Substitutions in a nanobody against a GGDEF domain-containing protein

The target was a GGDEF domain-containing protein from unclassified Betaproteobacteria: MIEIELAEIEDRIPTYPPQAQTDIRWLVREVRKLSNLGSRHPQPPASAIYDPLTGLLSGGAYGVRFAMARARAGRNKKMFAVMSIDLPLAANVAAGALSEQEAEETLKQIAARITGCVRETDTVARIDYEKFAVILEDLAMPENAERVKQKIQAALAEPVKLGDRAARAESSISLQFYQTSRPAGSQLH

The starting binder was this nanobody, numbered sequentially rather than by an antibody scheme: QVQLVESGGGLVQAGGSLRLSCAASGRSISTYLMGWFRQAQGKEREFVATIGRTGGSTYYTNSVKGRFTISRDDATNTVYLQMNSLKPEDTAIYYCAAEKGGFFTIVNDPKDYAYWGQGTQVTVSS

Here is the predicted structure of the unmutated complex.
């Protein structure tokens, strides 16, 4: 979500002219501040670490886990990957095809399915209304992450039962790879 | 557009089997979620089974689970419904349907399907 996108922008900063680098760093900082202040997920009590709807990590806690995964990857000289998972729920609630309560039930079931596809030590978060993120650490090769993506795609292809109705929402899943033995900002192995 | 033509219906005794076929033309169905619906005389069209896009998962109404199997063959642009252990209450016109498209479908709602065949009659006698 925003923190992953901001981190990707930060990784690319050295590729810009020097005078642009300062401005981009300032913009990243301001977007990060505004994201924290105006988060769609209200600033929180103890539940700030966890999303109360799904029990997954919140977007804020996810950002900390991403930073830790990057640090561990640097020390261990291992690749890690971030998976972004988007669902078309908000538009279908707005169109009246799905009630808000049905969308919340869908999110709960999707969260459980994603969690069932990964190791307990992997990070799973809900980082926006219909956006989930997964951190896959200690990858030997990109094919390991691709297998997890296919497993998640298969699990999410099953319709979600919503009382007497059943809904299929096609997920959009993307992977971003991070490899510490390569130049900063690489998106491939 | 997608044109759908069902075949394989007919009269069968209770406990028998039939295999329905839905031949699609105009476009490949590989990118479509496909479904079977049925309509008994005097009743509204009801959901029977759905199959997701290429290699996708299946979903069945409870009354046909274990007896009916939906499948697809994208190379021949055809969807099938294998109906075993047929009961008189399975008597209906059976329709093949393709989803509206896009990334969201209520799979058991006829309103979420844009393309329909003309139907094939299945009659199960006691």
């Amino acid at each position: 979500m925003i923190e992953i996108e901001l981190a990707e922008i930060e990784d690319r900063i050295p590729t810009y002219p020097p005078q642009a680098q300062t401005d981009i760093r300032w913009l990243v900082r301001e977007v990060r501040k505004l994201s924290n202040l105006g988060s769609r997920h209200p600033q929180p009590p103890a539940s700030a670490i966890y999303d109360p709807l799904t029990g997954l990590l919140s977007g804020g806690a996810y950002g900390v886990r991403f930073a830790m995964a990057r640090a561990r990857a640097g020390r261990n000289k291992k690749m890690f990957a971030v998976m972004s998972i988007d669902l078309p729920l908000a538009a279908n609630v707005a169109a009246g095809a799905l009630s808000e309560q049905e969308a919340e039930e869908t999110l709960k079931q999707i969260a459980a399915r994603i969690t069932g596809c990964v190791r307990e030590t992997d990070t799973v978060a809900r980082i926006d209304y219909e956006k989930f993120a997964v951190i896959l650490e200690d990858l030997a090769m990109p094919e390991n992450a691709e297998r997890v993506k296919q497993k998640i795609q298969a699990a999410l292809a099953e319709p979600v039962k919503l009382g007497d109705r059943a809904a299929r929402a096609e997920s959009s899943i993307s992977l971003q790879f991070y490899q510490t033995s390569r130049p900063a900002g690489s998106q491939l192995h | 557009q997608v044109q759908l033509v069902e075949s394989g219906g007919g009269l069968v005794q209770a406990g028998g089997s039939l295999r329905l076929s839905c031949a699609a033309s105009g476009r490949s169905i590989s990118t479509y979620l496909m479904g079977w619906f049925r309509q008994a005389q005097g009743k509204e069209r009801e959901f029977v089974a759905t199959i997701g896009r290429t290699g996708g998962s299946t979903y069945y109404t409870n009354s046909v689970k274990g007896r009916f199997t939906i499948s697809r063959d994208d190379a021949t642009n055809t969807v099938y419904l294998q109906m075993n252990s047929l009961k008189p209450e399975d008597t209906a016109i059976y329709y093949c349907a393709a989803e509206k498209g896009g990334f969201f479908t209520i799979v058991n709602d006829p309103k979420d399907y844009a393309y329909w065949g003309q139907g094939t009659q299945v009659t199960v006698s006691s």

Every structure and effect on binding here was computed, so each is presumably a fair guess, but none is a measurement.

1. The first round, Gly102→Thr/Ile106→Gln in the binder's CDR3, was predicted to diminish binding sharply. Gly102 had only brushed the target's Arg168, while Ile106 had rested against its Arg165 and Ala167. The variant could not be placed reliably on the target, so there were no new contacts to inspect. Either a less flexible loop or the loss of a hydrophobic side chain may have hurt. The starting nanobody remained the working design.

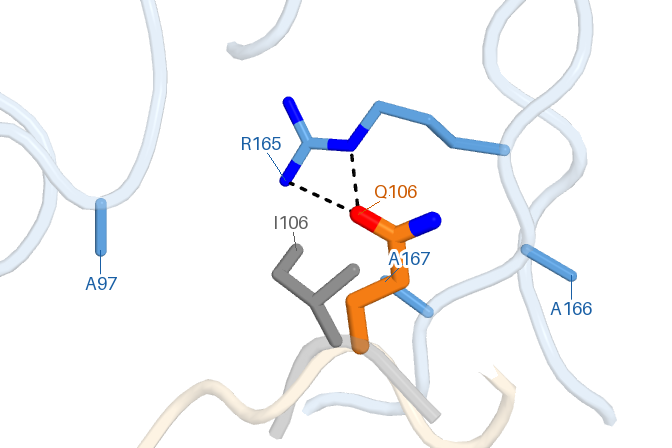
Ile106→Gln is shown with the old side chain in gray, the new one in orange, and target residues Ala97, Arg165, Ala166 and Ala167 in blue. Each close-up shows one of several predicted models, with close polar atoms joined by dashes; the text goes by what most predictions agree on, which may be fewer bonds.

2. Leu33→Met/Ser57→Ile, in CDR1 and CDR2, also greatly diminished predicted binding and was dropped. Leu33 had leaned on the target's Arg168, and Ser57 had touched its Glu158 while hydrogen-bonding to the backbone of its Ala157. An isoleucine side chain cannot make that bond, but without a trustworthy model of the complex, neither substitution could be singled out.

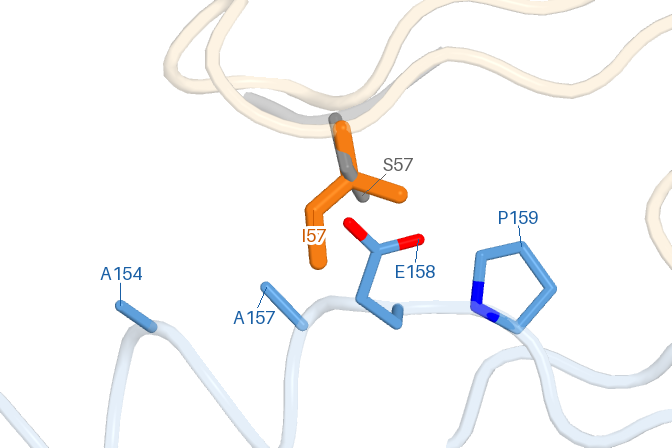
Ser57→Ile is shown near target Ala154, Ala157, Glu158 and Pro159, with the variant laid onto the earlier design's pose.

3. On its own, Tyr59→Val in CDR2 was predicted to diminish binding severely. The tyrosine had lain against the target's Pro159 and Ala166, and with valine the nanobody found no convincing position. The short side chain probably could not reach the surface that the ring had covered, so tyrosine stayed.

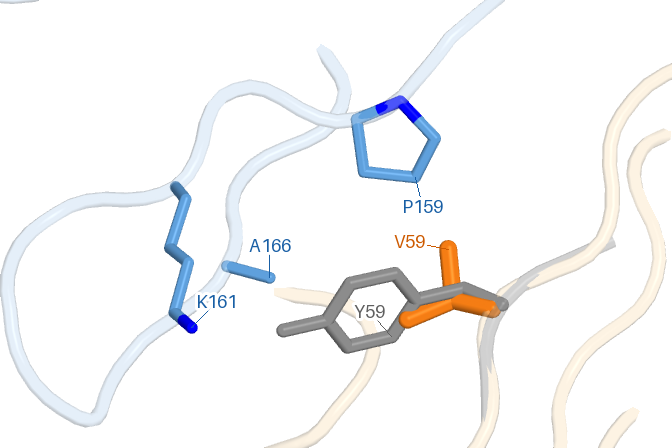
Tyr59→Val is shown beside target Pro159, Lys161 and Ala166, with the variant laid onto the earlier design's pose.

4. With Gly102→Arg/Phe104→Leu in CDR3, predicted binding was much diminished, and the pair was discarded. Arg102 made a backbone hydrogen bond to the target's Arg168. Leu104 kept the phenylalanine's contacts with target Asn92, Leu98 and Ala169 but lost Ala167. Elsewhere, the binder's Leu33, Arg53 and Thr54 gained contacts, evidently too little to compensate. Leucine may have filled the ring's space poorly, or arginine may have strained the loop.

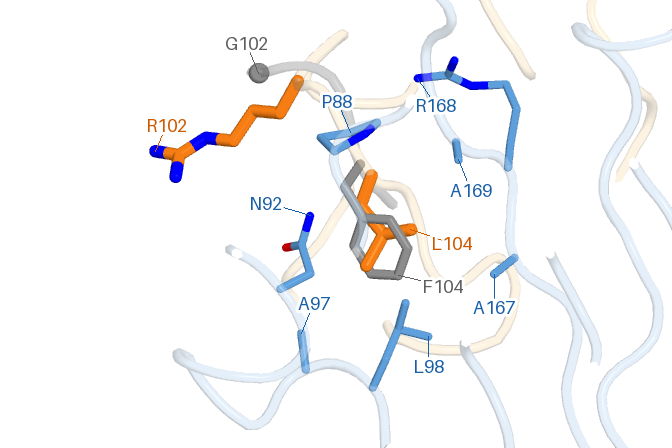
Gly102→Arg/Phe104→Leu is shown among target Pro88, Asn92, Ala97, Leu98 and Ala167 through Ala169.

5. Leu33→Asp/Phe103→Leu, in CDR1 and CDR3, was predicted to boost binding and became the working design. Asp33 still lay against the target's Arg168 and now formed a salt bridge with it. Meanwhile the binder's Glu99 lost its own bridge to that arginine, and the binder's Arg53 no longer held a positive charge close to it. Leu103 did what phenylalanine had done, touching target Pro88 and Glu170 and bonding to the latter backbone to backbone. The rearranged charges offered a plausible explanation, although neither substitution was tested alone.

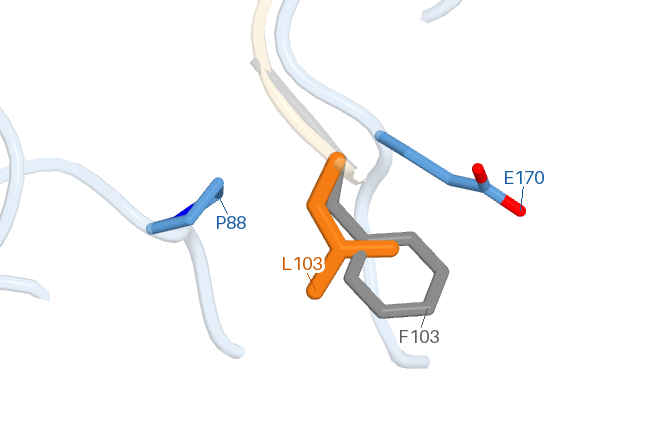
Phe103→Leu is shown next to target Pro88 and Glu170.

6. The CDR3 pair Ile106→Leu/Asn108→Ser strongly diminished predicted binding relative to this new working design and was not kept. Ile106 had contacted the target's Arg165 and Ala167. Asn108 had also touched Arg165, and had hydrogen-bonded to the target backbone at Asp164 and Ala166. The variant's placement was too uncertain to interpret, though serine may have been too short to reproduce those bonds.

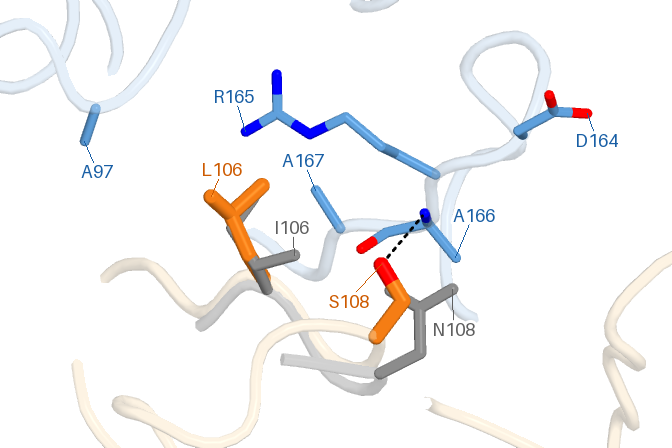
Ile106→Leu/Asn108→Ser is shown with target Ala97 and Asp164 through Ala167.

7. Ser57→Ala/Ile106→Leu was predicted to diminish binding by a wide margin, leaving the working design unchanged. Leu106 touched the same target residues as isoleucine, Arg165 and Ala167. Ser57 had by now been hydrogen-bonding to target Arg168 as well as to the Ala157 backbone. Alanine lost the bond to Ala157, but nestled against Ala157 and Glu158 and made a backbone hydrogen bond to Arg168. Such modest differences did not explain so large a drop. Leu106 had appeared in both this round and the previous one, which made it a suspect without proving the case.

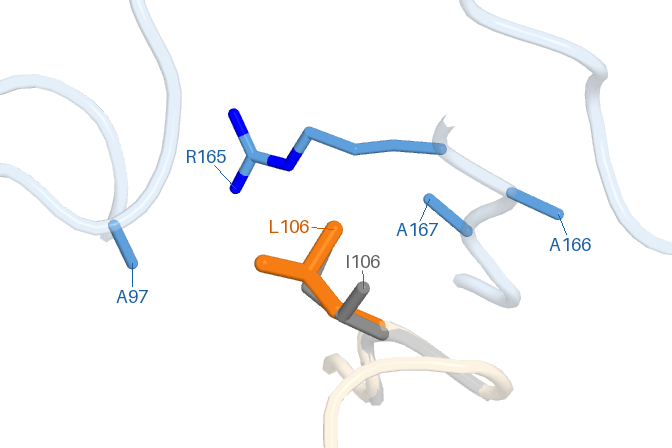
Ile106→Leu is shown alongside target Ala97, Arg165, Ala166 and Ala167.

8. Next came Leu103→Arg/Phe104→Gln in CDR3, which was predicted to diminish binding steeply and was set aside. Arg103 still touched the target's Pro88, but despite its complementary charge it lost contact with target Glu170, including the bond between backbones. Gln104 hydrogen-bonded to target Asn92 and the Arg168 backbone and stayed against Ala97 and Leu98, yet gave up Ala167 and Ala169. The new polar bonds apparently could not replace the lost nonpolar contact and backbone pairing.

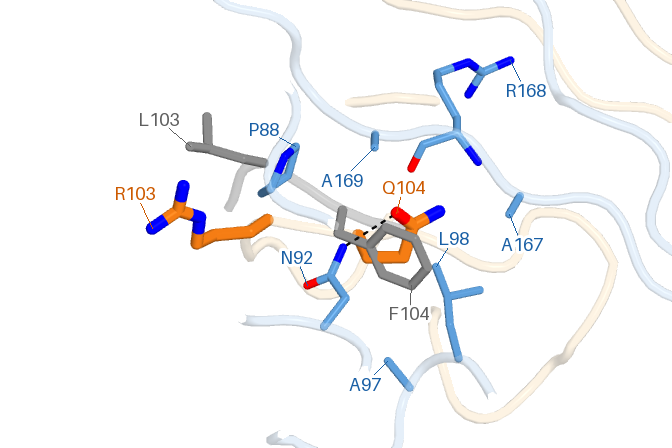
Leu103→Arg/Phe104→Gln is shown among target Pro88, Asn92, Ala97, Leu98 and Ala167 through Ala169.

9. Gly52→Ser/Thr58→Arg in CDR2 left predicted binding essentially unchanged and was not carried forward. Before and after, position 52 only grazed the target's Arg168, and position 58 its Glu158. Both seemed to lie at the margin of the interface, where these side chains had little to gain or lose.

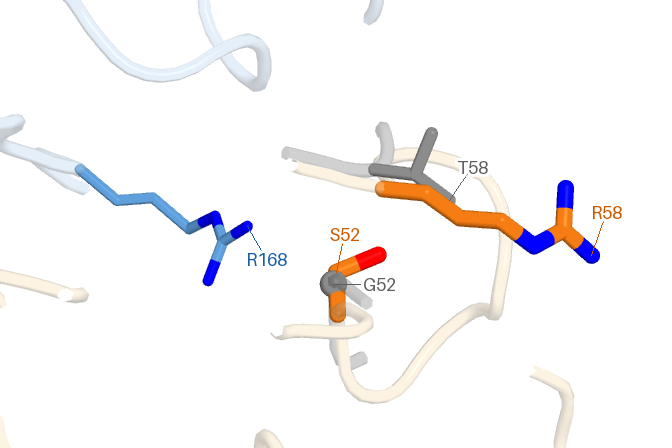
Gly52→Ser/Thr58→Arg is shown with target Arg168.

10. The single CDR2 substitution Thr50→Lys was predicted to diminish binding greatly and was rejected. Threonine had scarcely reached the target's Arg168. Lysine brought a positive charge close to it, and the binder's Arg53 was again near it too. Repulsion within this cluster of like charges was the likely cost.

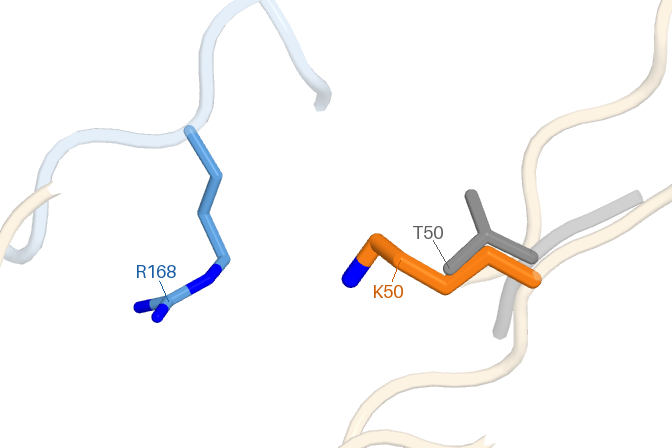
Thr50→Lys is shown beside target Arg168.

11. For Ser57→Asp/Ile106→Phe, the prediction was heavily diminished binding, so the working design stood. Asp57 formed a salt bridge with the target's Arg168 but lost serine's hold on target Ala157 and Glu158. Phe106 kept target Arg165 and Ala167 and reached further, to Leu98 and Leu162. Those gains made the result hard to read from contacts alone. Aspartate may have been unwelcome beside the acidic Glu158, or the ring may have been too bulky.

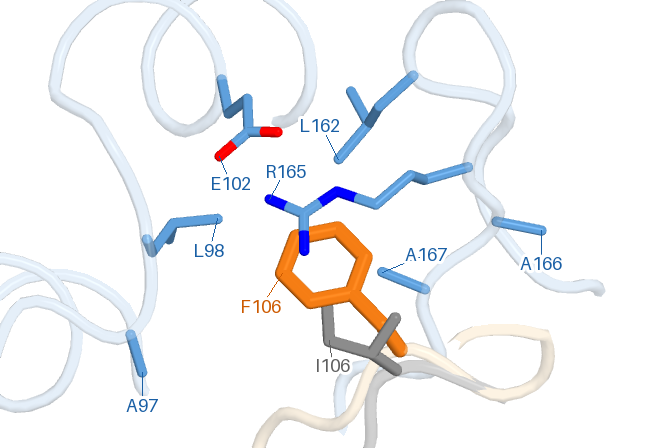
Ile106→Phe is shown with target Ala97, Leu98, Glu102, Leu162 and Arg165 through Ala167.

12. The single substitution Thr50→Trp was predicted to boost binding and entered the working design. Where threonine had made almost no contact, tryptophan lay against the target's Pro159 and Arg168. That arginine gained hydrogen bonds from the binder's Gly102 backbone and Thr105, although it lost contact with the binder's Val107 and again had Arg53 nearby. A broad aromatic ring suits both proline and the flat, charged end of arginine. Taken with round 10, this suggested that position 50 had room for a large side chain, provided it carried no positive charge.

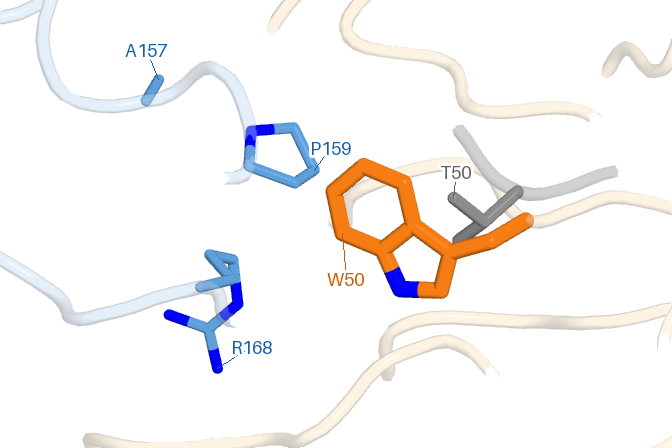
Thr50→Trp is shown near target Ala157, Pro159 and Arg168.

13. Asp33→Ala/Ser57→Pro boosted predicted binding further, and both substitutions were adopted. Ala33 made no consistent contact, so its salt bridge to the target's Arg168 was gone, but the binder's Glu99 resumed that role and its Val107 touched the arginine again. Pro57 exchanged serine's hydrogen bond to the target backbone for close contact with Ala157 and Glu158, and may have stiffened CDR2. Neither the aspartate's bridge nor the serine's bond was therefore indispensable in this setting, though the credit could not be divided between the substitutions.

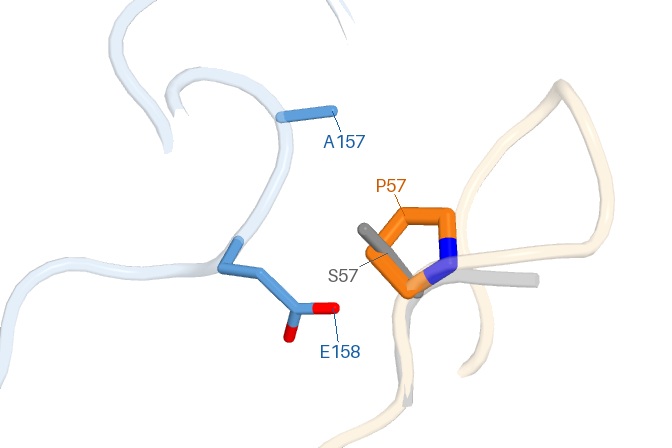
Ser57→Pro is shown beside target Ala157 and Glu158, with the old binder laid onto the new pose.

14. In CDR3, Thr105→Asp/Asn108→Ser was predicted to diminish binding sharply and was abandoned. Asp105 preserved the backbone pairing with the target's Arg168 and replaced threonine's additional hydrogen bond with a salt bridge, while the binder's Val107 lost touch with that arginine. Ser108 still bonded to the target backbone at Ala166 but no longer reached Asp164 or Arg165. As in round 6, shortening the asparagine may have been costly, and as in round 11, a new bridge to Arg168 did not rescue the pair.

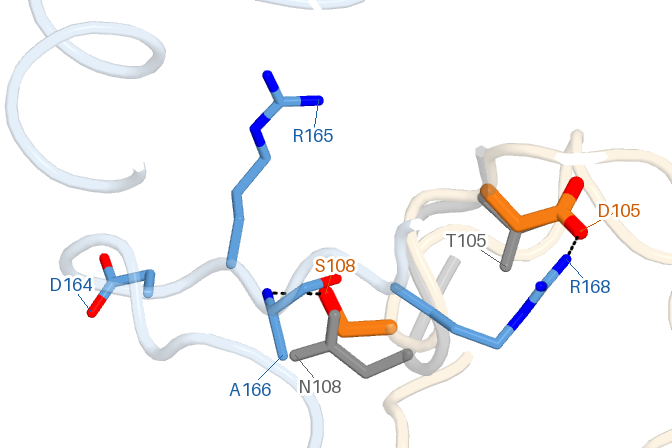
Thr105→Asp/Asn108→Ser is shown with target Asp164, Arg165, Ala166 and Arg168.

15. Arg53→Lys/Val107→Ser, in CDR2 and CDR3, drastically diminished predicted binding and was not retained. Arg53 had formed a salt bridge with the target's Glu170. Val107 had sat among target Pro159, Ala166 and Arg168, sharing a backbone hydrogen bond with Ala166. No dependable arrangement emerged for the variant. Because lysine preserved the charge, the loss of valine's nonpolar surface seemed the likelier cause, but it was not tested separately.

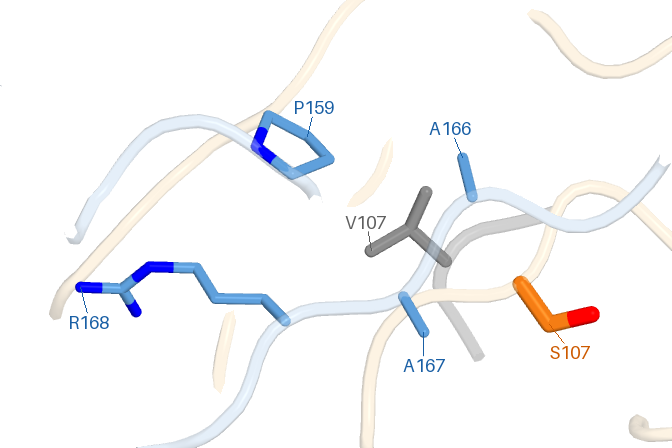
Val107→Ser is shown among target Pro159, Ala166, Ala167 and Arg168.

16. Arg27→Trp/Arg53→His, in CDR1 and CDR2, made little difference to predicted binding, and the working design was kept. Neither residue at position 27 engaged the target consistently. His53 replaced the salt bridge to target Glu170 with a hydrogen bond, and also removed the like charge near target Arg168. A weaker attraction and a relieved repulsion may have roughly cancelled.

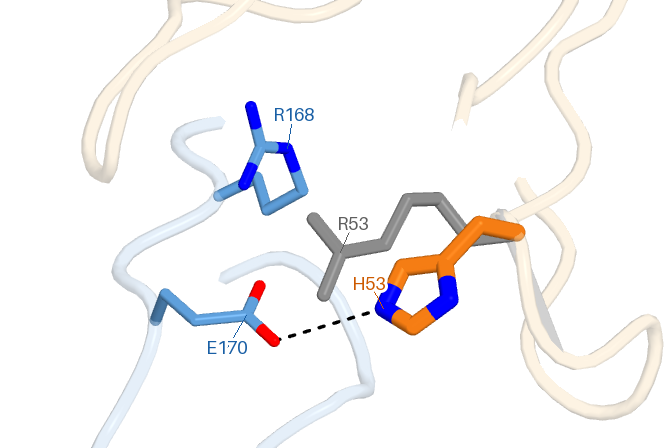
Arg53→His is shown with target Arg168 and Glu170.

The best design overall came from round 13 and carried Leu33→Ala/Thr50→Trp/Ser57→Pro/Phe103→Leu relative to the start. Together these substitutions were predicted to boost binding greatly, and the interface was modelled with confidence.

Its sequence was: QVQLVESGGGLVQAGGSLRLSCAASGRSISTYAMGWFRQAQGKEREFVAWIGRTGGPTYYTNSVKGRFTISRDDATNTVYLQMNSLKPEDTAIYYCAAEKGGLFTIVNDPKDYAYWGQGTQVTVSS

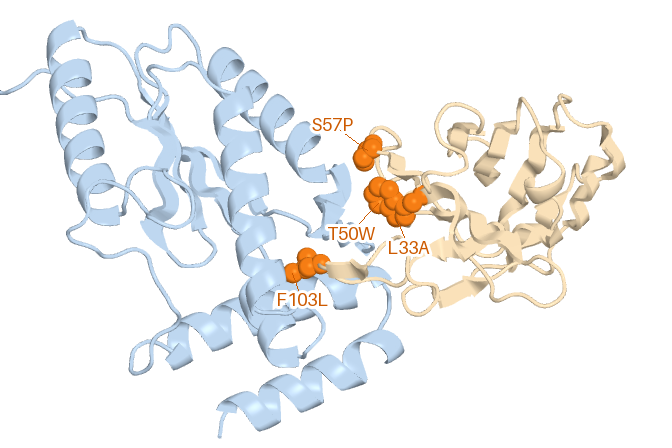
The whole final complex is shown with the target in pale blue, the binder in pale orange, and the side chains that differ from the start as orange spheres.

Against this target, the predictions favored a binder whose CDR3 ran along the stretch from target Asp164 to Glu170. The binder's Leu103, Thr105 and Val107 paired backbone to backbone with target Glu170, Arg168 and Ala166, respectively. Around that pairing, the preferred binder side chains were a hydrophobic one at 103, an aromatic ring at 104, branched nonpolar isoleucine and valine at 106 and 107, and an asparagine at 108 that reached the target backbone. Most of this evidence came from paired substitutions, so the individual preferences remained inferences.

In CDR2, the predictions favored aromatic rings at 50 and 59, each supported by a single substitution, covering the target surface around Pro159, Ala166 and Arg168. Proline suited binder position 57, and either arginine or histidine at 53 could partner target Glu170. The target's Arg168 was well served by one acidic partner, finally the binder's Glu99, with a small alanine at binder position 33.

The clearest things to avoid were a positive charge at binder position 50 and a small side chain at 59. Variants that made the hydrophobic CDR3 residues polar, reshaped Phe104 or Ile106, or shortened Asn108 also fared poorly, and added salt bridges or hydrogen bonds gave no assurance of better predicted binding when they came at the expense of the existing fit.